The target is a PqqD family protein from an unclassified Sphingomonas. Its binding site spreads across exposed β-strands, their connecting loops and the neighbouring helices.

Target sequence: MSDATNPIYRRRPNVMSAVVNAELVMMSVETGQYFNLNPVGAHIWRLLESAQSLDAIVAALIDSYDAPETVIRQEALAFLARLEAQDMVTSGVEAAA

The starting design is an 85-residue minibinder that lays its first and third helices against the target's strands.

Starting sequence: SNMMEPNTAPADTYEERFYNFALAIYPLIVRLVKEKIYKERGGENPEEVPKVELTEENERDIKDRSMRIIAEAKEEFLKIVARLQ

The two are predicted to dock like this:
């Protein structure tokens, strides 16, 4: 379910990425901006092969990392906000459907 | 404010854009490849990653893997460029 506390995230088009040792390097082809993602960030990026709610992302990460749900949620949200600020993902609240 | 990005700003061809990216990330790719090789050889201590031996065989393996990653990234980059045109 999507709302302002549980937005839906999706990859922007035209982002090139390459996986290296569980990390990921990426570039916006349109801007040339680039950075690398650590293993947790790379994991989130893989989840976004399809649109995912924040709740779905957190649920998937809980299975993989031994940290409290609140820490995982805070870090995922901060990371996704950073990706959004760099135009690598978009987020929204579905009005219906 | 944070000056935000390591890449250079001028408008460039797509080929130059990929080349600048590859130059900038190559040291990172090499480091990550070394980490992978260390793990493949049973290493568990992250502090030992810089101690991957610098034999000619290891250096060639690191280079070959790093260049393969760059080549695959270039293929993806070019597919995206084709879609934008």
């Amino acid at each position: 379910m999507s709302d302002a506390t549980n937005p839906i995230y999706r990859r922007r088009p035209n982002v090139m990425s390459a996986v290296v040792n569980a990390e990921l390097v990426m570039m916006s082809v349109e801007t040339g901006q680039y950075f690398n993602l650590n293993p947790v960030g790379a994991h989130i990026w893989r989840l976004l092969e399809s649109a995912q709610s924040l709740d779905a992302i957190v649920a998937a990460l809980i299975d993989s990392y031994d940290a409290p749900e609140t820490v995982i949620r805070q870090e995922a949200l901060a990371f996704l906000a950073r990706l959004e600020a760099q135009d690598m993902v978009t987020s929204g609240v579905e009005a219906a459907a | 404010s944070n000056m935000m990005e390591p890449n250079t700003a001028p408008a460039d061809t797509y080929e130059e854009r990929f080349y600048n990216f590859a130059l900038a990330i190559y040291p990172l790719i090499v480091r990550l490849v070394k980490e992978k090789i260390y793990k493949e050889r049973g290493g568990e201590n992250p502090e030992e990653v810089p101690k991957v031996e610098l034999t000619e065989e290891n250096e060639r393996d690191i280079k070959d893997r790093s260049m393969r990653i760059i080549a695959e990234a270039k293929e993806e980059f070019l597919k995206i460029v084709a879609r934008l045109q």

All structures and binding outcomes described here, however plausible, are computed predictions rather than measurements.

## Round 1: Positions 35 and 69

With Glu35 to Lys in helix 1 and Ile69 to Leu in helix 3, the starting design becomes a far weaker predicted binder. Glu35 only grazes target Asn21, while Ile69 rests on target Val20. The variant has no reliable modelled placement, so the charge reversal and the altered branching cannot be judged separately. Both are discarded.

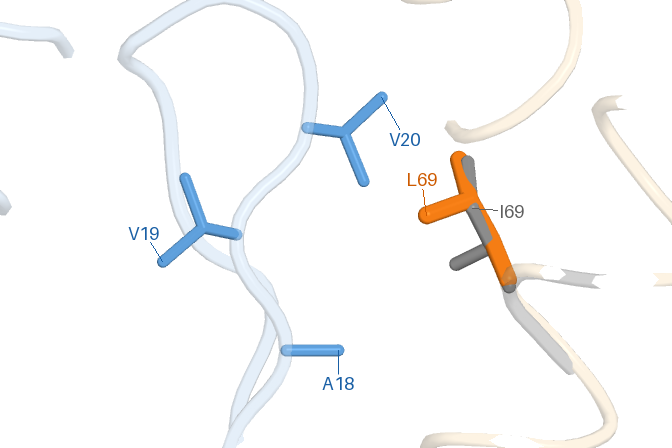
Ile69 to Leu, overlaid on the earlier pose, with the old side chain gray, the new one orange and target Ala18, Val19 and Val20 blue. Throughout, dashed lines are the polar contacts of just the one model drawn; the text goes by what most predictions agree on, which may be fewer bonds.

## Round 2: Position 6

The Pro6 to Glu variant outperforms the starting design in predicted binding. Proline, in the binder's N-terminal strand, makes no lasting contact. Glutamate lies against target Phe35 and forms a salt bridge with target Arg82, which plausibly explains the gain. Removing proline may also suit the strand. The change is kept.

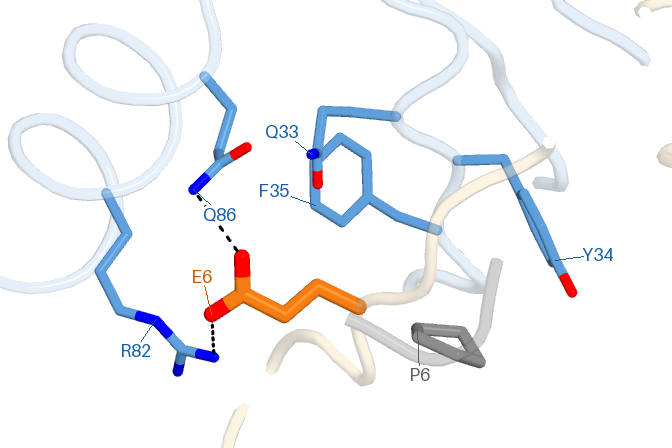
Pro6 to Glu in the new pose, near target Phe35 and Arg82.

## Round 3: Positions 77 and 83

The mutant combining Phe77 to Glu and Arg83 to Lys, both in helix 3, looks like a large step backward in predicted binding. Phe77 covers target Met27 and Val29, and Arg83 hydrogen-bonds to the backbone of target Pro13. The variant cannot be placed with confidence. A charge on that nonpolar patch is the likelier cause, and neither change is kept.

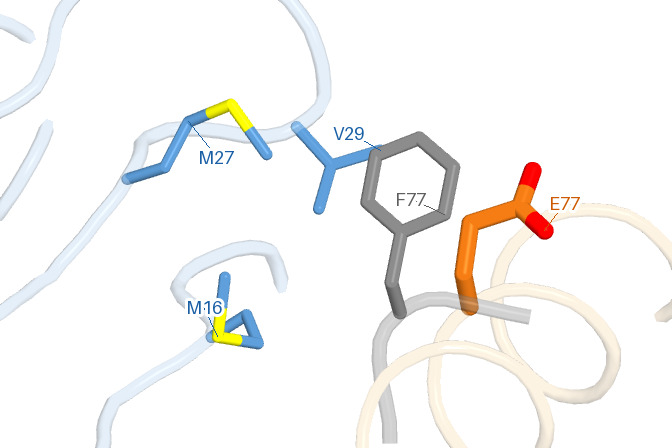
Phe77 to Glu, overlaid on the earlier pose beside target Met16, Met27 and Val29.

## Round 4: Positions 32 and 36

Leu32 to Met with Lys36 to Ser, both in helix 1, weakens predicted binding. Methionine preserves leucine's contacts with target Val20 and Glu23, but the short serine loses lysine's contact with target Asn21. Either the lost reach or methionine's flexibility could be responsible. The pair is dropped.

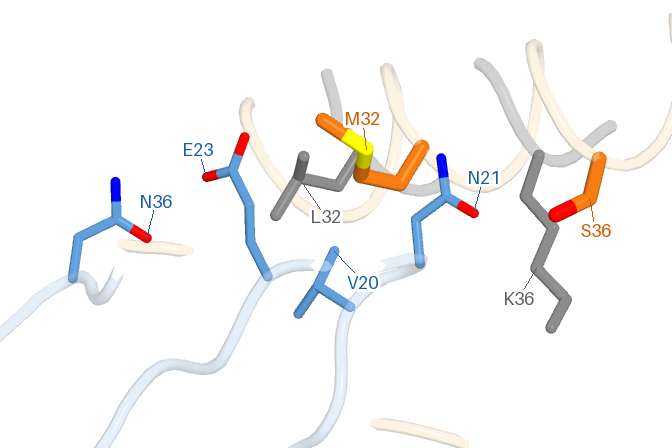
Leu32 to Met and Lys36 to Ser, with target Val20, Asn21 and Glu23.

## Round 5: Positions 73 and 76

The variant with Ala73 to Lys and Glu76 to Lys loses predicted affinity. Both helix 3 positions still touch target Met16, and a hydrogen bond to the backbone of target Ser17 passes from position 76 to 73. Contacts shift elsewhere too, with helix 1 losing some packing on target Met27, Tyr34 and Asn36. The lysines may disturb how the helices sit, and neither is retained.

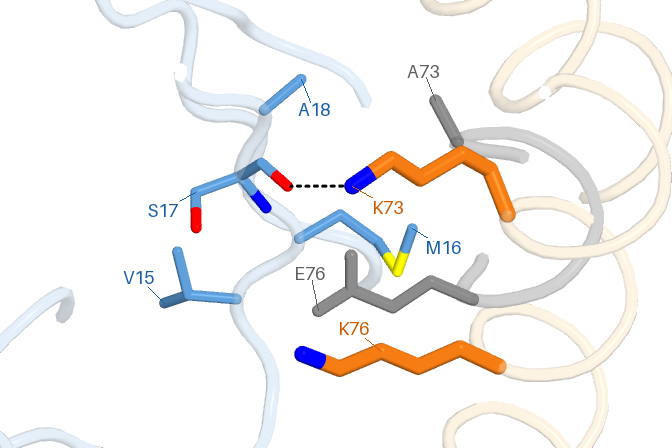
Ala73 to Lys and Glu76 to Lys, beside target Met16 and Ser17.

## Round 6: Position 3

Relative to the best design so far, Met3 to His makes a far poorer predicted binder. From the N-terminal loop, methionine nestles among target Val40, Gly41, Glu75 and Phe79, while its backbone bonds to that of target Asn38. Histidine holds none of these contacts, suggesting that a rigid, polar ring fits this pocket poorly. Methionine stays.

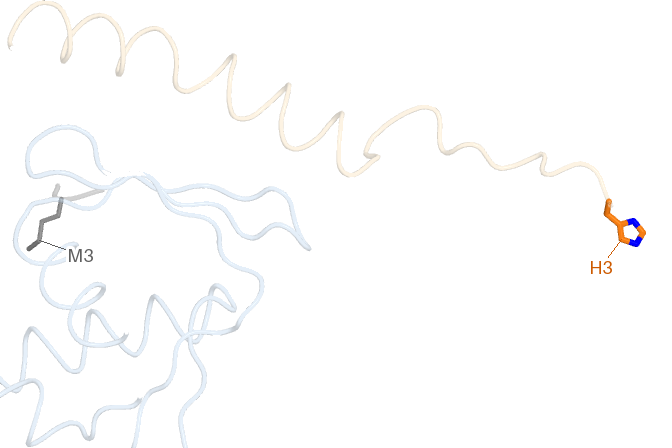
Met3 to His in the new pose, with no target residue close enough to draw.

## Round 7: Positions 7 and 44

As a variant of the best design so far, Asn7 to Leu with Glu44 to Thr is a stronger predicted binder. Both lie in loops. Leucine keeps asparagine's backbone hydrogen bond and packing with target Tyr34, and position 44 stays out of steady contact. Elsewhere, binder Asn20 gains target Tyr34, while binder Phe21 trades it for target Ser17 and Ala18. This repacking may help, but neither change can claim it alone. Both are carried forward.

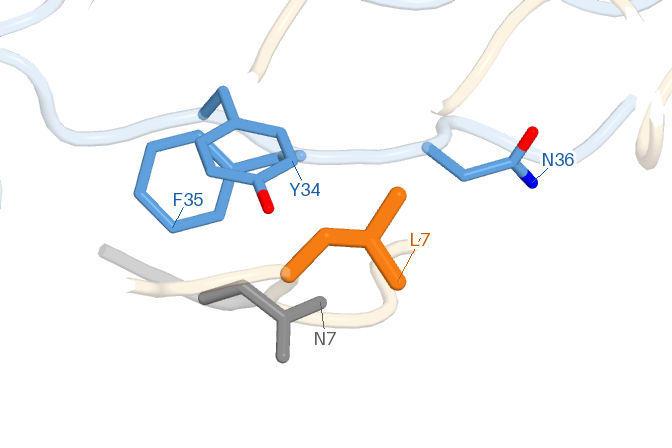
Asn7 to Leu, alongside target Tyr34, Phe35 and Asn36.

## Round 8: Positions 17 and 29

With Arg17 to Lys and Ile29 to Thr in helix 1, predicted binding parallels that of the best design so far. Lysine still lies against target Met27, Thr31 and Gly32 but loses arginine's hydrogen bonds to the backbone of target Val29 and Glu30. Threonine keeps isoleucine's contact with target Val20. Packing may matter more than those bonds at position 17. The pair is not adopted.

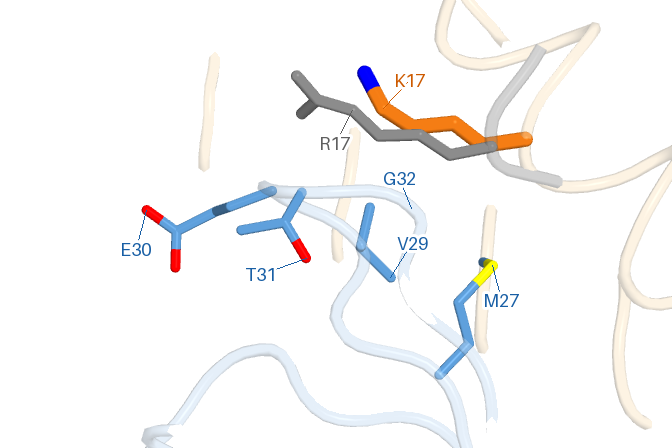
Arg17 to Lys, with target Met27 and Val29 through Gly32.

## Round 9: Positions 65 and 77

In helix 3, Arg65 to Val with Phe77 to Tyr looks like a major setback for predicted binding. Valine cannot supply arginine's hydrogen bond to target Asn21. Tyrosine keeps the ring's contacts with target Met16 and Val29 and adds Met27, but brings a hydroxyl to a nonpolar surface. Either could be costly, and both are discarded.

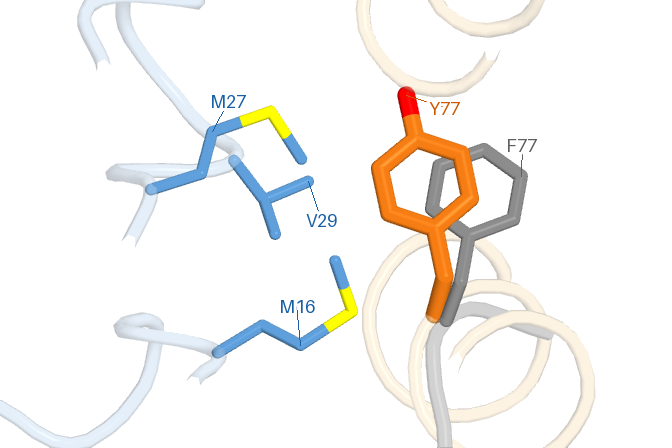
Phe77 to Tyr, against target Met16, Met27 and Val29.

## Round 10: Positions 1 and 76

Ser1 to Asp with Glu76 to Leu weakens computed binding. At the N-terminus, serine merely brushes target Glu75, whereas aspartate forms a salt bridge with target Arg82. In helix 3, leucine touches target Met16 just as glutamate does. These contacts do not explain the loss, and the pair is dropped.

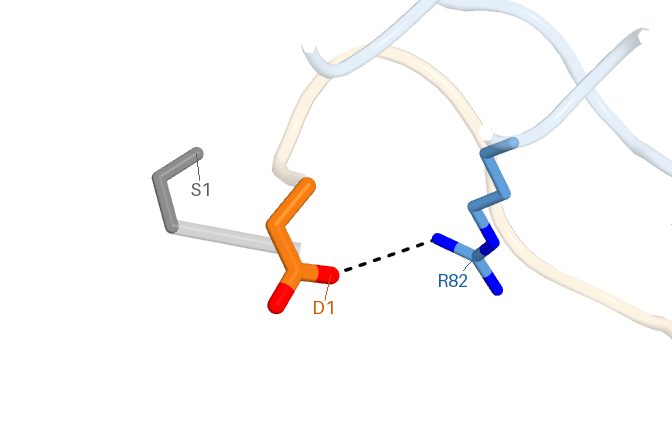
Ser1 to Asp in the new pose, near target Arg82.

## Round 11: Positions 7 and 31

The variant with Leu7 to Met and Arg31 to Asp loses much of its predicted affinity. Methionine preserves the loop's contacts with target Tyr34 and also reaches target Asn36. In helix 1, however, aspartate forfeits arginine's salt bridge with target Glu23. That charge reversal is the more probable cause, though it is not tested alone. Neither change is kept.

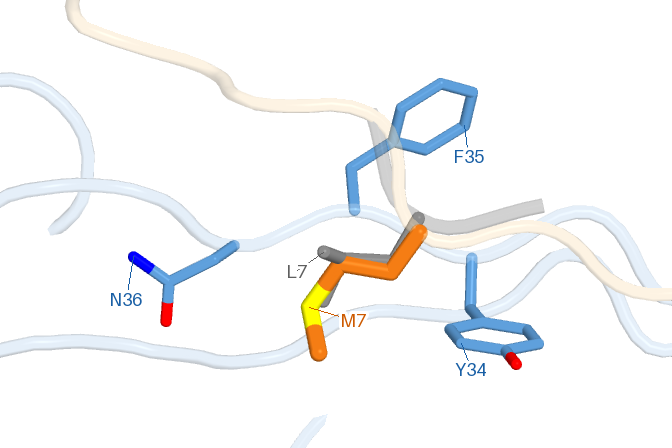
Leu7 to Met, beside target Tyr34, Phe35 and Asn36.

## Round 12: Position 23

Relative to the best design so far, Leu23 to Arg makes a poorer predicted binder. Neither side chain at this helix 1 position steadily touches the target, so the effect is presumably indirect. Among several shifts elsewhere, binder Met4 loses target Leu83, and binder Arg17 loses target Met27 and Thr31. Leucine stays.

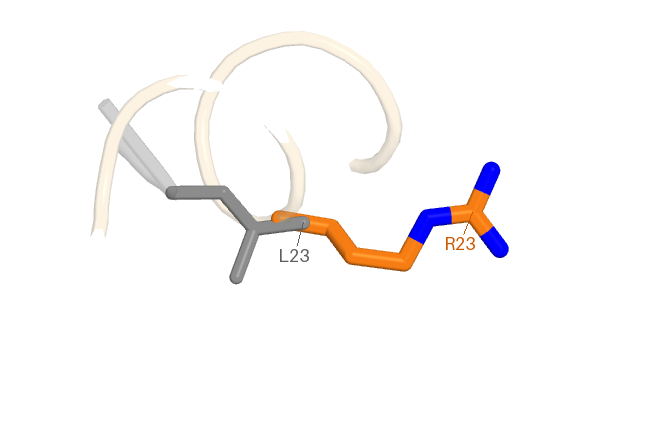
Leu23 to Arg, with no target residue near enough to show.

## Round 13: Positions 80 and 84

With Ile80 to Val and Leu84 to Asn at the end of helix 3, the design is a weaker predicted binder. Valine keeps isoleucine's contacts with target Asn14 and Val29 and adds Met16. Asparagine only skims target Asn14, Val29 and Glu30, where leucine sits snugly. Thinner nonpolar cover probably accounts for the decline, and both changes are dropped.

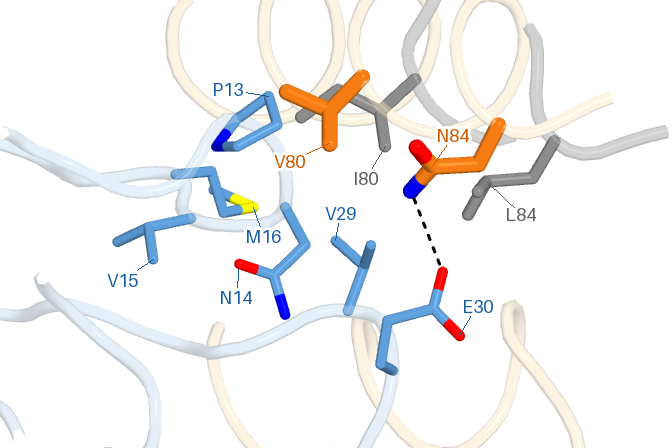
Ile80 to Val and Leu84 to Asn, with target Asn14, Met16, Val29 and Glu30.

## Round 14: Positions 27 and 29

The variant with Pro27 to Asp and Ile29 to Thr outperforms the best design so far in predicted binding. Position 27 has no steady target contact either way, and threonine loosens the contact with target Val20. Nearby, binder Ile25 gains target Ala18, and binder Leu28 trades target Asn36 for Glu23 and Leu24. Since Thr29 brings no evident gain in round 8, removing proline may be what lets helix 1 settle, though this is an inference. Both changes are kept.

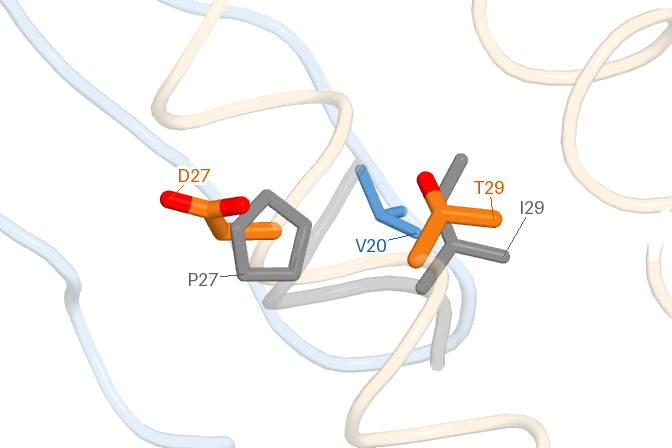
Pro27 to Asp and Ile29 to Thr, with target Val20.

## Round 15: Position 77

The Phe77 to Trp mutant looks like a wash in predicted binding. The larger ring keeps helix 3 against target Met16 and Val29 and extends to Met27. The patch seems to accept extra aromatic bulk without rewarding it, and phenylalanine stays.

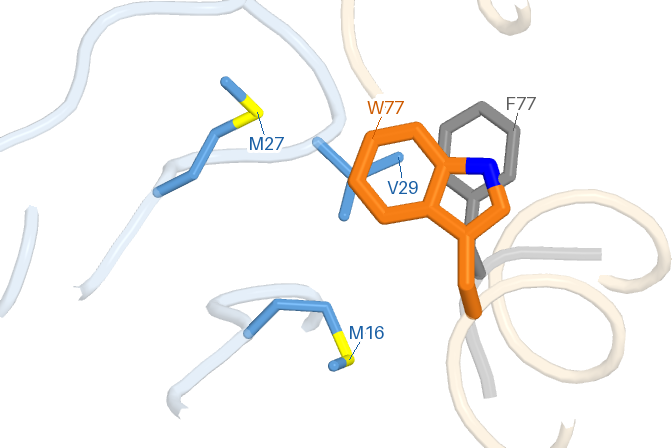
Phe77 to Trp, over target Met16, Met27 and Val29.

## Round 16: Positions 17 and 80

Arg17 to Gly with Ile80 to Tyr greatly weakens predicted binding. Glycine gives up arginine's hydrogen bonds and nearly all its packing along target Val29 through Gly32, and may destabilize helix 1. In helix 3, tyrosine retains target Asn14 and Val29 but loses Met16. Both changes may contribute, and neither is retained.

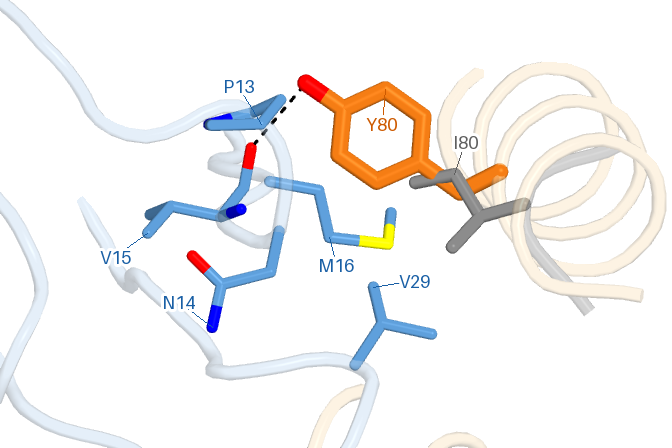
Ile80 to Tyr, near target Asn14, Met16 and Val29.

## Round 17: Positions 7 and 65

The variant with Leu7 to His and Arg65 to Lys roughly keeps its predicted affinity. Histidine maintains the loop's backbone bond to target Tyr34 and adds a hydrogen bond to target Asn36. In helix 3, lysine takes over arginine's bond to target Asn21. The essential interactions appear to survive, but the pair is not adopted.

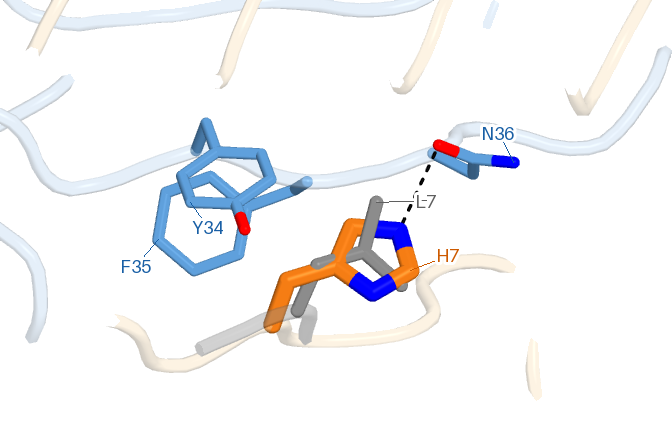
Leu7 to His, alongside target Tyr34, Phe35 and Asn36.

## Round 18: Position 25

Compared with the best design so far, Ile25 to Met makes a poorer predicted binder. Isoleucine in helix 1 fits against target Ala18 and Val25, whereas methionine leaves both for target Val20. A compact, branched side chain seems better matched to this spot, and isoleucine stays.

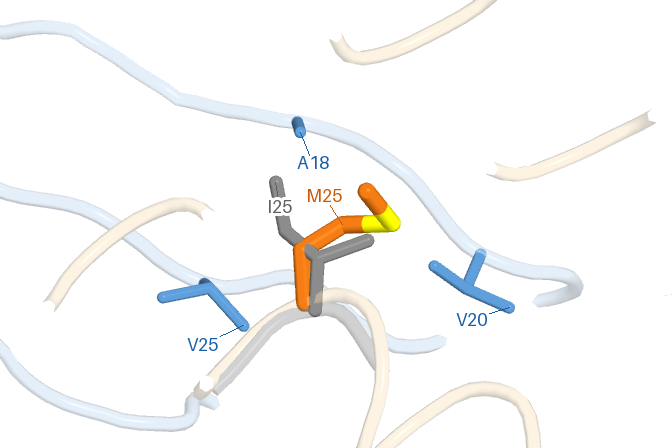
Ile25 to Met, among target Ala18, Val20 and Val25.

## The resulting design

The best design overall comes from round 14. It carries Pro6 to Glu, Asn7 to Leu, Pro27 to Asp, Ile29 to Thr and Glu44 to Thr. Its predicted binding is far better than that of the starting design, and its interface is modelled with confidence.

Final sequence: SNMMEELTAPADTYEERFYNFALAIYDLTVRLVKEKIYKERGGTNPEEVPKVELTEENERDIKDRSMRIIAEAKEEFLKIVARLQ

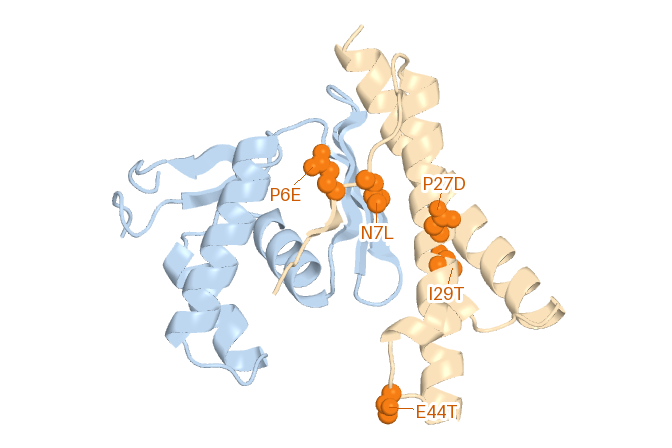
The final complex, with the target pale blue, the binder pale orange and the changed side chains as orange spheres.

## What this target wants

The predictions favor an extended binder segment whose backbone pairs with target Tyr34, Asn36 and Asn38, while binder Met3 and Met4 supply flexible nonpolar side chains around target Phe79. Glutamate is preferred to proline at binder position 6, although its salt bridge is absent from the final model. Position 7 bonds through its backbone and appears more tolerant.

Across the target's strands, the models favor hydrophobic binder residues: Phe21, a branched Ile25 and Leu28 in helix 1, then phenylalanine or tryptophan at 77 and aliphatic Ile80 and Leu84 in helix 3. Around these, they favor a long basic side chain at 17, a positive charge at 31 facing target Glu23, and a long hydrogen-bond donor at 65 facing target Asn21.

They disfavor histidine at binder position 3, arginine at 23 and methionine at 25. Paired changes also caution, less directly, against glycine at 17, proline at 27, acids at 31 or 77, and replacing Glu76.